The target is a PAAR domain-containing protein from Pseudomonadota, and the binder is a nanobody (VHH). Residues are numbered sequentially along each chain as shown, not by an antibody scheme.

Target sequence: MATRYYITLGASTTAGGTVTSASSLLALDGVKVALEGDQVSCPVCGTTGIIGLDGPRLPARHDGRQYALDGDLCLCRCDPPPRLVAVQHLCGQ

Starting nanobody, the first parent sequence: QVQLVESGGGLVQAGGSLRLSCAASGFTFRIISMHWYRQAPGKEREWVAAIITRNGTTHYADSVKGRFTISRDNAKNTVYLQMNSLKPEDTAVYYCNVITEIGTYRYEHYWGQGTQVTVSS

Computed backbone of the complex, before any changes:
Amino acid sequence: MATRYYITLGASTTAGGTVTSASSLLALDGVKVALEGDQVSCPVCGTTGIIGLDGPRLPARHDGRQYALDGDLCLCRCDPPPRLVAVQHLCGQ
Amino acid sequence: QVQLVESGGGLVQAGGSLRLSCAASGFTFRIISMHWYRQAPGKEREWVAAIITRNGTTHYADSVKGRFTISRDNAKNTVYLQMNSLKPEDTAVYYCNVITEIGTYRYEHYWGQGTQVTVSS
């Protein structure tokens, strides 16, 4: 399987949304990596969603929450949910 | 090679119109969405508009609703931004952004180099 890169604070979604919180202690180039449940704005539906997990990953956790990866979901009011898009290609799983 | 080439920027008086184009070429993966962003000097980049490929729906930032229209020519793989009733606060570099699905759970975005829009009062 190809590498799934970590999602960092400020990453976008397929609907033009933005990851607005990042609750991990992991930083890449000074930018924190987001976790499941972190906040994502969505301009398409006008709501703030949260990161939902989708697809295979390593079982690493911070404070009981898994790290957000490329292709994870923006759980907002959109159907289907938009996908998160990684903005860095240095680190992943 | 993937390329995005923006055009149509320039200097226009307030109340005027411009049409931006973004010609997309070299894409081998399915395009999921196409966006316009803008960045004014000293400000963070701002999302402006999107067109979603799956259902063709269009979406706009509140600051441009009713004045700007995003559209797509699928045959030419080109996205447009028709900008009407331009205001000095619309002055910015405008960027085309295309998002593709490059594999299962893998997405990539591509950016153009930008085109300057200047609205004088």

The structures here are modelled and the binding outcomes are computed too; no laboratory affinity measurement stands behind either.

Round 1 is G103S, in the middle of CDR3. Binding of the nanobody to the target, given G103S, is predicted to rise. Neither the old glycine nor the new serine holds a steady contact with the target, and the binder's R106 even loses its side-chain hydrogen bond to the backbone of target T3. The gain may therefore come from within the loop: glycine has no side chain and leaves the backbone loose, and serine may steady it. S103 is carried forward.

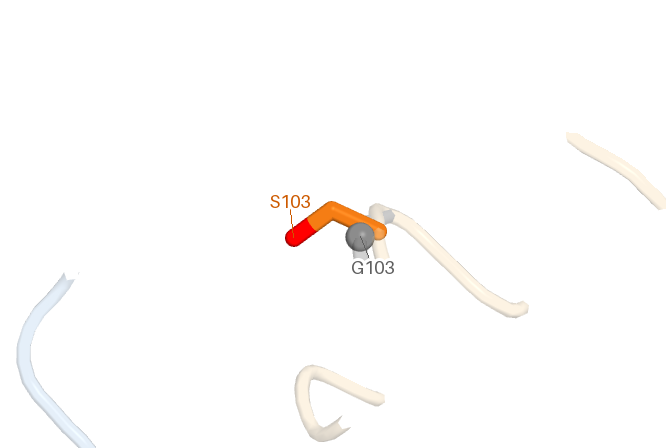
Close-up of G103S, with the old side chain in gray and the new one in orange; no target residue, which would be blue, is close enough to be drawn. Each close-up shows one of several predicted models, with close polar atoms joined by dashes; the text follows the consensus of the predictions, so the two can differ.

Round 2 makes two changes on either side of S103: I102V and T104R. It is the I102V/T104R variant whose binding to the target is assessed here, and that binding is predicted to be stronger than the parent sequence's. None of the four side chains, old or new, makes a steady contact with the target. Nearby, the binder's Y105 gives up its hydrogen bond to target D54 but keeps its packing. The contacts do not explain the gain, and since the changes arrive together, neither can claim it. V102 and R104 both join the parent sequence.

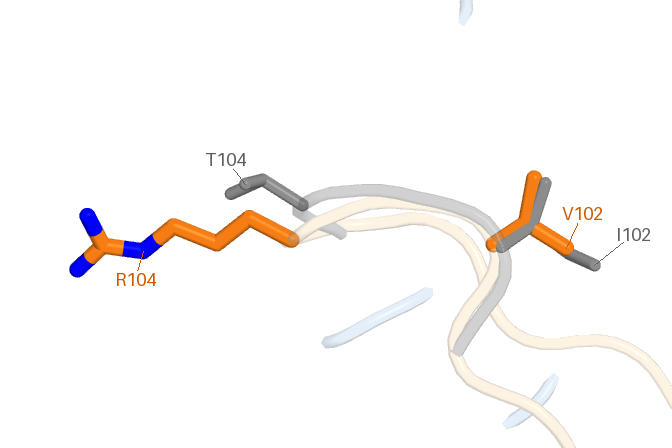
Close-up of T104R and I102V, with no target residue close enough to be drawn.

Round 3 is Y107L, further along CDR3. When Y107L is introduced into the parent sequence, binding to the target is predicted to be weakened. Y107 packs on T14, G71, R83 and V85 of the target, and its backbone hydrogen-bonds to target D70. Leucine keeps the backbone bond, which does not depend on the side chain, but packs only on R83 and V85. New contacts appear elsewhere, including a salt bridge from the binder's E101 to target R83, yet they do not make up the difference. The likely reason is size: leucine lacks the broad ring that covers T14 and G71. Y107 stays.

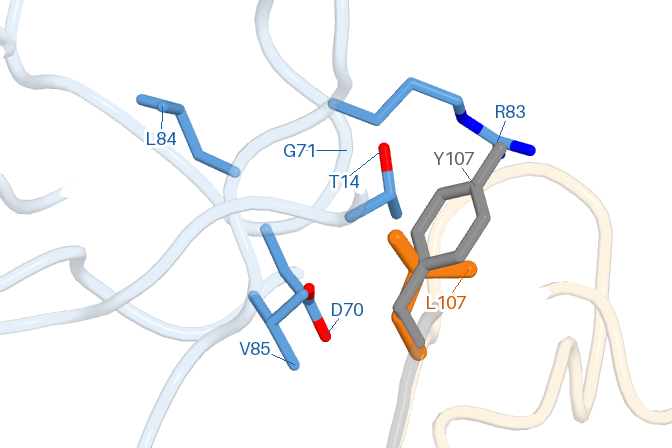
Close-up of Y107L, with target residues T14, D70, G71, R83, L84 and V85.

Round 4 is Y107D, at the same position. Once the Y107D variant is adopted, the nanobody is predicted to bind the target far more loosely. The model does not place this variant reliably, so its contacts cannot be read. What is at stake is the tyrosine's packing on T14, G71, R83 and V85. Aspartate is small and charged, and probably cannot replace an aromatic ring in a spot that is largely about packing. The parent sequence is unchanged.

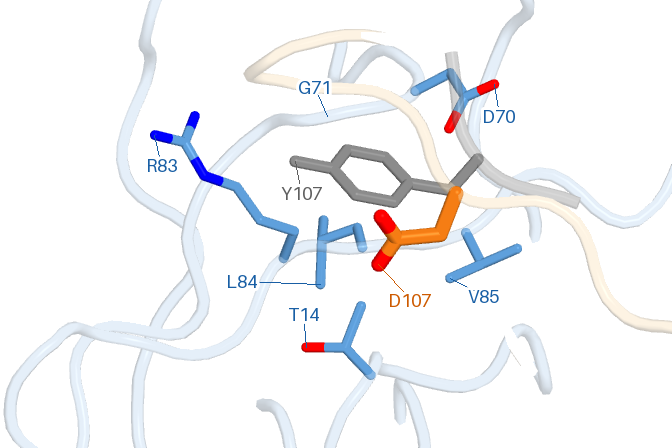
Close-up of Y107D, laid onto the earlier design's pose, with target residues T14, D70, G71, R83, L84 and V85.

Round 5 is Y105M, two residues earlier in CDR3. Binding of the nanobody to the target, given Y105M, is predicted to drop sharply. Y105 packs on R4, D54, G55 and P56 of the target. Methionine still reaches R4 and D54, but it trades G55 and P56 for G71. It is greasy enough to pack, so the loss of the aromatic ring is only a tentative reason, and the shift in contacts looks modest beside so large a fall. Y105 stays.

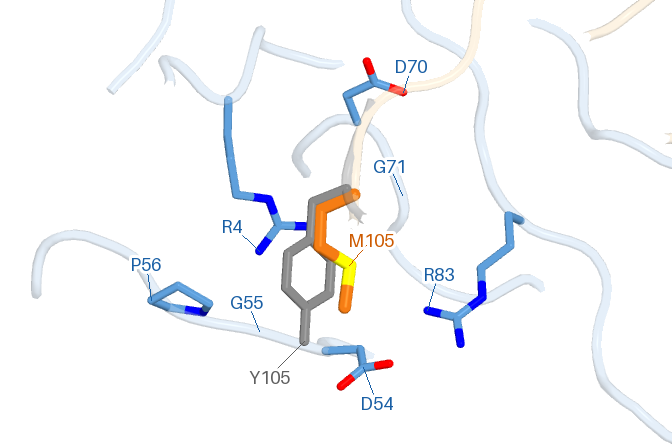
Close-up of Y105M, with target residues R4, D54, G55, P56, D70, G71 and R83.

Round 6 returns to position 107 with Y107F. It is the Y107F variant whose binding to the target is assessed here, and that binding is predicted to be on par with the parent sequence's. Phenylalanine keeps every contact the tyrosine makes: the packing on T14, G71, R83 and V85, and the backbone hydrogen bond to D70. The binder's R106 also comes to pack on target H89. Tyrosine and phenylalanine differ only by a hydroxyl, so the ring seems to do the work here. With no gain predicted, Y107 remains.

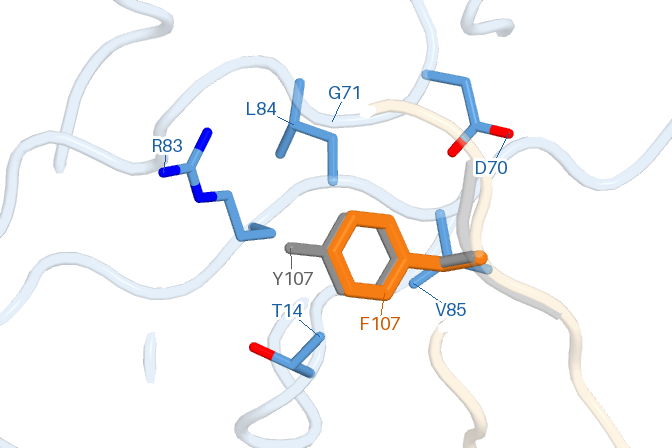
Close-up of Y107F, with target residues T14, D70, G71, R83, L84 and V85.

Round 7 pairs S33L in CDR1 with Y105R in CDR3. When S33L/Y105R is introduced into the parent sequence, binding to the target is predicted to be badly weakened. In the parent, the S33 side chain hydrogen-bonds to the backbone of target T14, while Y105 packs on R4, D54, G55 and P56. Neither replacement is placed reliably by the model. Leucine cannot form the serine's hydrogen bond, and arginine swaps a ring for a charge, so either change could be harmful; the pair does not say which is. Both are dropped.

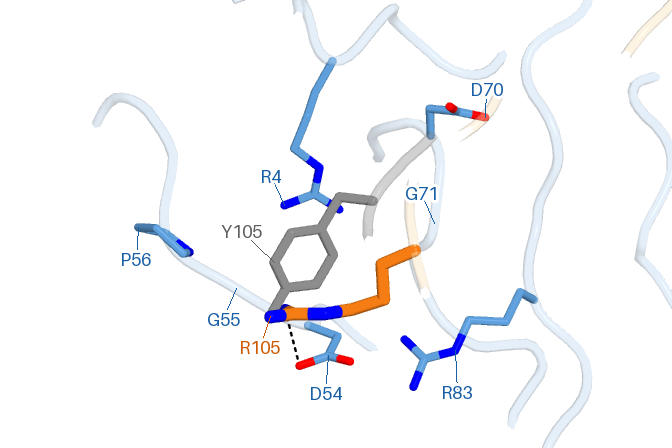
Close-up of Y105R, with target residues R4, D54, G55, P56, D70, G71 and R83.

Round 8 is I99L, near the start of CDR3. Once the I99L variant is adopted, the nanobody is predicted to bind the target much more loosely. I99 packs on target T14 and V85. Leucine is just as greasy and the same size, differing only in where its side chain branches, so the likely issue is shape: this may be a snug site. That stays tentative, because the variant's own contacts are not modelled dependably. I99 is kept.

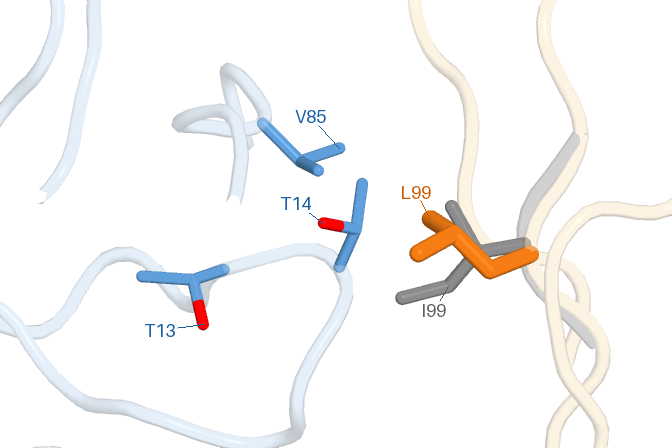
Close-up of I99L, laid onto the earlier design's pose, with target residues T13, T14 and V85.

Round 9 is Y107R. Binding of the nanobody to the target, given Y107R, is predicted to fall steeply. Arginine forms a salt bridge with target D70, and the backbone hydrogen bond to D70 persists. However, the side chain now packs only on V85, and its positive charge lies close to that of target R83. The salt bridge probably does not repay the lost ring packing and the crowding of like charges. Y107 stays in place.

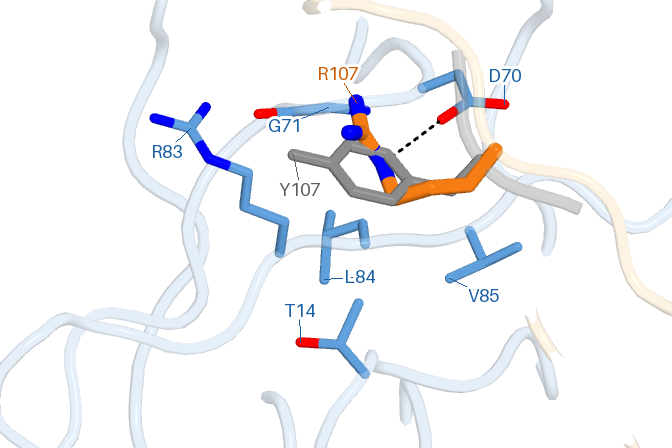
Close-up of Y107R, with target residues T14, D70, G71, R83, L84 and V85.

Round 10 moves to CDR2 with R54K. It is the R54K variant whose binding to the target is assessed here, and that binding is predicted to be weaker than the parent sequence's. R54 sits at the edge, only grazing target D79 and P80. Lysine has the same charge but makes no steady contact with the target at all. The charge is conserved and the touch is not, which suggests that the arginine's larger contact surface is what counts. R54 is retained.

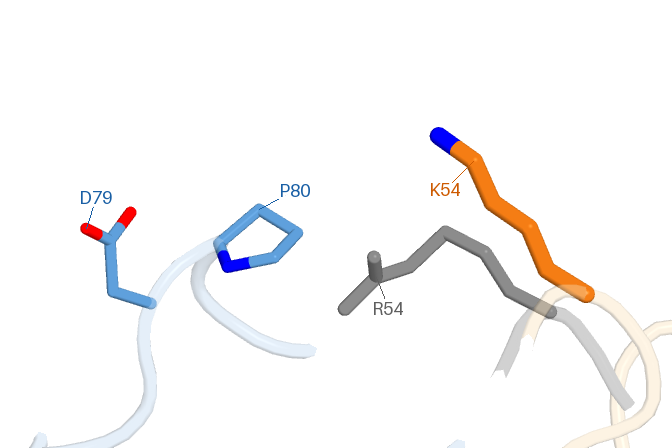
Close-up of R54K, with target residues D79 and P80.

Round 11 is H109E, at the far end of CDR3. When H109E is introduced into the parent sequence, binding to the target is predicted to improve. H109 hydrogen-bonds to target S12 and packs on V85. Glutamate keeps the bond to S12 and lets go of V85, while the binder's R106 now packs on target H89. A negative charge may suit this stretch, where the binder already carries R104 and R106. E109 becomes part of the parent sequence.

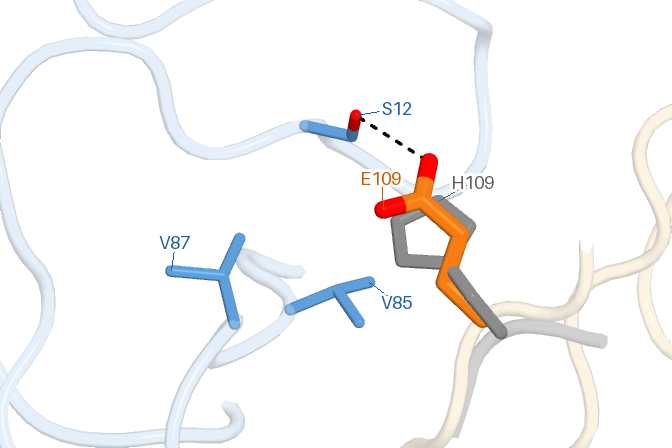
Close-up of H109E, with target residues S12, V85 and V87.

Round 12 is E109R, at the position just altered. Once the E109R variant is adopted, the nanobody is predicted to bind the target far more loosely. Arginine still hydrogen-bonds to target S12, so that bond alone does not secure binding. The packing of the binder's R106 on target H89 disappears. Reversing the charge is the plainest explanation, since it adds another positive group to a loop that has two nearby. E109 stays.

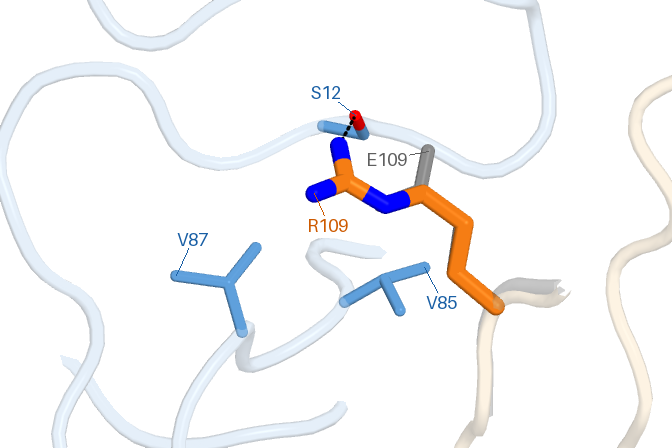
Close-up of E109R, with target residues S12, V85 and V87.

Round 13 combines I32V in CDR1 with Y105P in CDR3. Binding of the nanobody to the target, given I32V/Y105P, is predicted to drop heavily. I32 packs on target T14, and Y105 on R4, D54, G55 and P56. The model gives no trustworthy placement for either new residue. Valine is only a little smaller than isoleucine, whereas proline removes a ring and stiffens the backbone, which makes proline the easier suspect, but nothing here separates the two. The parent sequence stands.

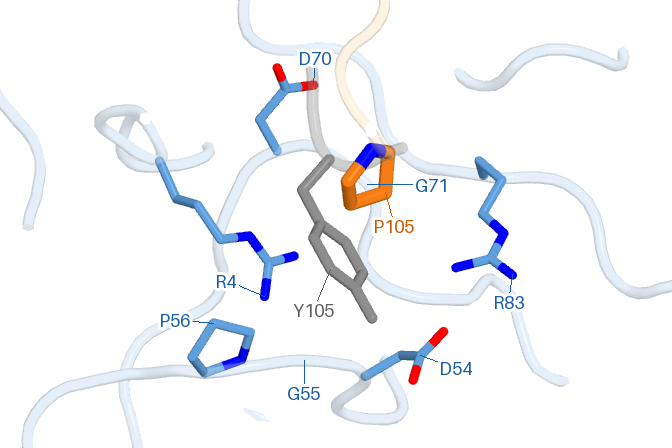
Close-up of Y105P, with target residues R4, D54, G55, P56, D70, G71 and R83.

Round 14 is Y107R again, this time with E109 in the background. It is the Y107R variant whose binding to the target is assessed here, and that binding is predicted to be far weaker than the parent sequence's. As before, arginine gains a salt bridge with target D70, keeps the backbone hydrogen bond, and sits near the like charge of R83. It packs on R83 and V85 but misses T14 and G71, and the binder's R106 loses H89. The earlier reading still fits: a charge is a poor stand-in for the ring. Y107 is kept.

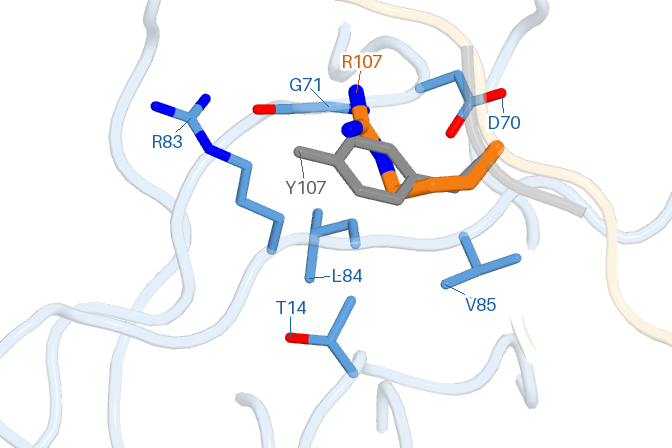
Close-up of Y107R, with target residues T14, D70, G71, R83, L84 and V85.

Round 15 is H59V, in CDR2. When H59V is introduced into the parent sequence, binding to the target is predicted to be severely weakened. Histidine packs on target V44, and so does valine, so the direct contact survives. Further away, the binder's R106 no longer packs on target H89. Valine is smaller and lacks histidine's polar ring, which may matter, but the contacts do not account for a loss of this size. H59 remains.

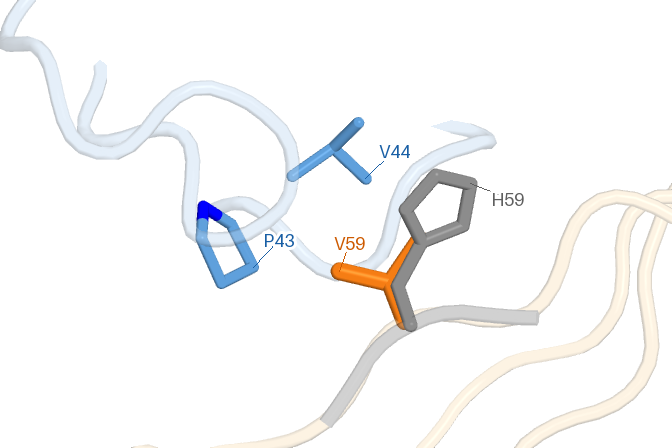
Close-up of H59V, with target residues P43 and V44.

Round 16 changes two neighbors in CDR1, I32Y and S33I. Once the I32Y/S33I variant is adopted, the nanobody is predicted to bind the target much more loosely. Tyrosine at 32 still packs on target T14. Isoleucine at 33 also packs there, but the serine's side-chain hydrogen bond to the T14 backbone is gone. The binder's W47 gains packing on V44, while R106 loses H89. Replacing a polar side chain with a greasy one may be costly here, though the bulkier residue at 32 could share the blame. Neither is adopted.

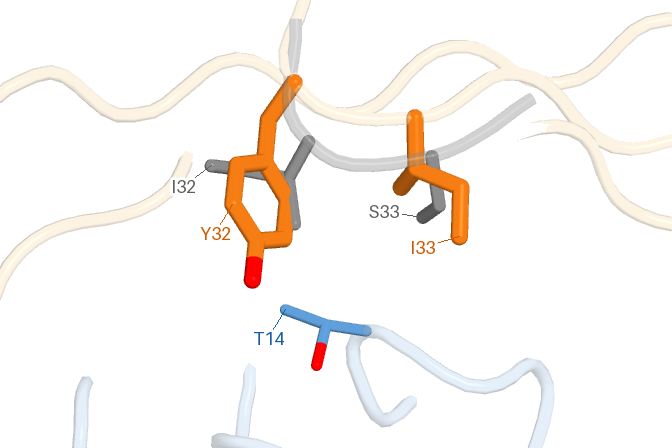
Close-up of I32Y and S33I, with target residue T14.

Round 17 is R54F, back in CDR2. Binding of the nanobody to the target, given R54F, is predicted to stay level. In the current parent, R54 packs on target P80, and phenylalanine does the same. A flat aromatic ring can evidently cover the proline in the model as well as arginine does, which suggests that the positive charge is not essential. R54 is kept, as nothing is gained.

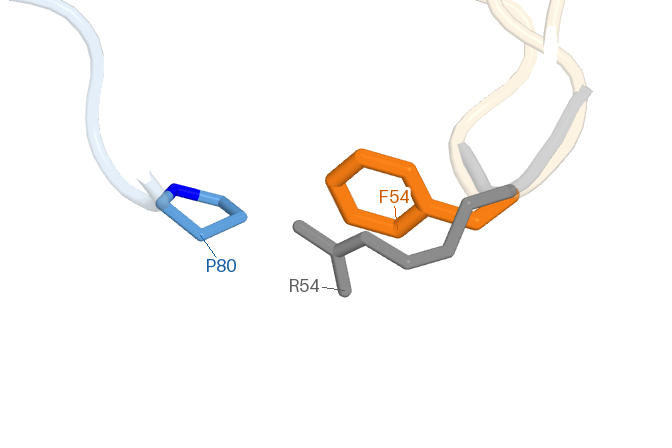
Close-up of R54F, with target residue P80.

Round 18 is R106Y, in CDR3. It is the R106Y variant whose binding to the target is assessed here, and that binding is predicted to be about equal to the parent sequence's. Arginine packs on target Y5 and H89, and tyrosine packs on the same two. The backbone of the binder's Y107 also picks up a hydrogen bond to H89, with no predicted benefit. Both side chains are large enough to cover this patch, so size may matter more than charge. R106 stays.

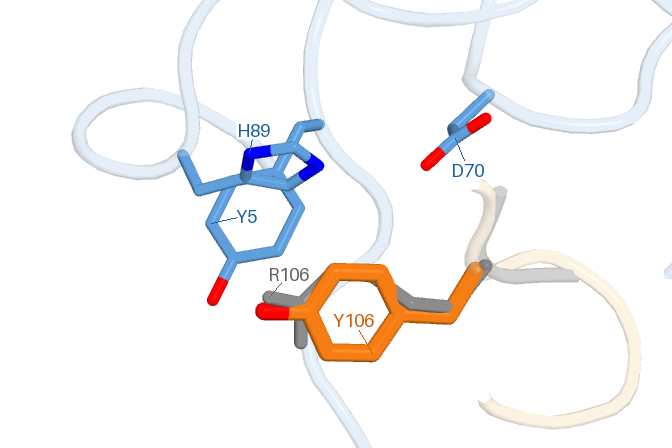
Close-up of R106Y, with target residues Y5, D70 and H89.

Round 19 is Y105L. When Y105L is introduced into the parent sequence, binding to the target is predicted to be essentially unchanged. Leucine packs on R4, D54 and G71, giving up the tyrosine's contacts with G55 and P56. Methionine showed this same set of contacts and was predicted to do far worse, though in a parent that still had H109. The contacts do not explain the contrast; leucine at least shows that a ring is not strictly required. Y105 is kept.

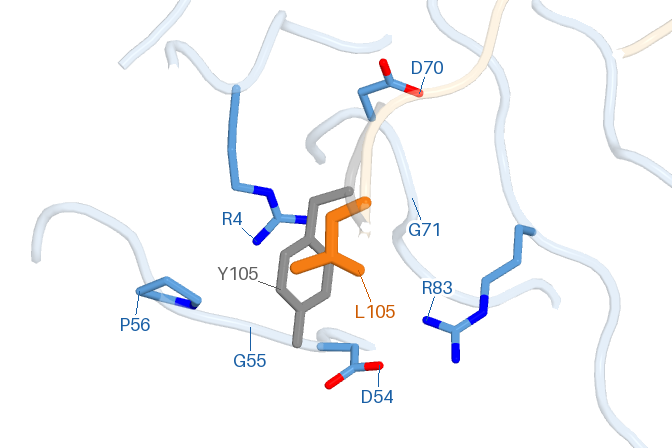
Close-up of Y105L, with target residues R4, D54, G55, P56, D70, G71 and R83.

The best design overall is the parent sequence as it now stands, which differs from the starting nanobody by I102V, G103S, T104R and H109E. Its binding is predicted to be far stronger than the starting design's.

Final nanobody: QVQLVESGGGLVQAGGSLRLSCAASGFTFRIISMHWYRQAPGKEREWVAAIITRNGTTHYADSVKGRFTISRDNAKNTVYLQMNSLKPEDTAVYYCNVITEVSRYRYEEYWGQGTQVTVSS

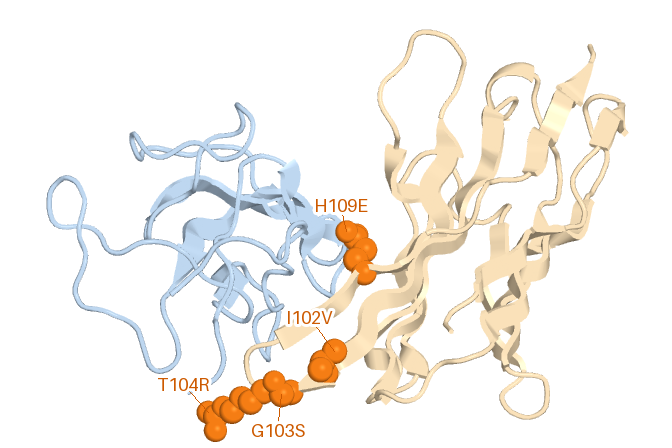
The whole final complex, with the target in pale blue, the binder in pale orange, and the side chains that differ from the start shown as orange spheres.

Taken together, the predictions favor a binder whose CDR3 lies against T14, G71, R83 and V85 of the target. Position 107 carries much of this and calls for an aromatic side chain: tyrosine and phenylalanine are predicted to be equal, leucine is weaker, and aspartate and arginine are far weaker, even when arginine pairs with D70. Position 99 favors isoleucine, and even leucine is predicted to be costly there. Position 109 favors glutamate over histidine, and arginine is to be avoided.

Position 105 needs more caution. Tyrosine is a safe choice and leucine matches it in the final background, but methionine fares badly in an earlier one, and arginine and proline were seen only alongside other changes. At 54 and 106, a side chain with enough surface seems to be what matters: arginine or phenylalanine over P80, arginine or tyrosine over Y5 and H89. Lysine at 54 loses its contact and is predicted to be weaker. Histidine at 59 is best left alone, since valine is predicted to be much worse despite touching the same V44.

In CDR1, the predictions favor keeping I32 and S33, which meet T14 through packing and a side-chain hydrogen bond, although no change there was tested alone. Finally, residues that never touch the target can still matter. Serine at 103 helps by itself in the predictions, and valine at 102 with arginine at 104 helps as a pair, so the loop between the contacts deserves attention as well as the contacts themselves.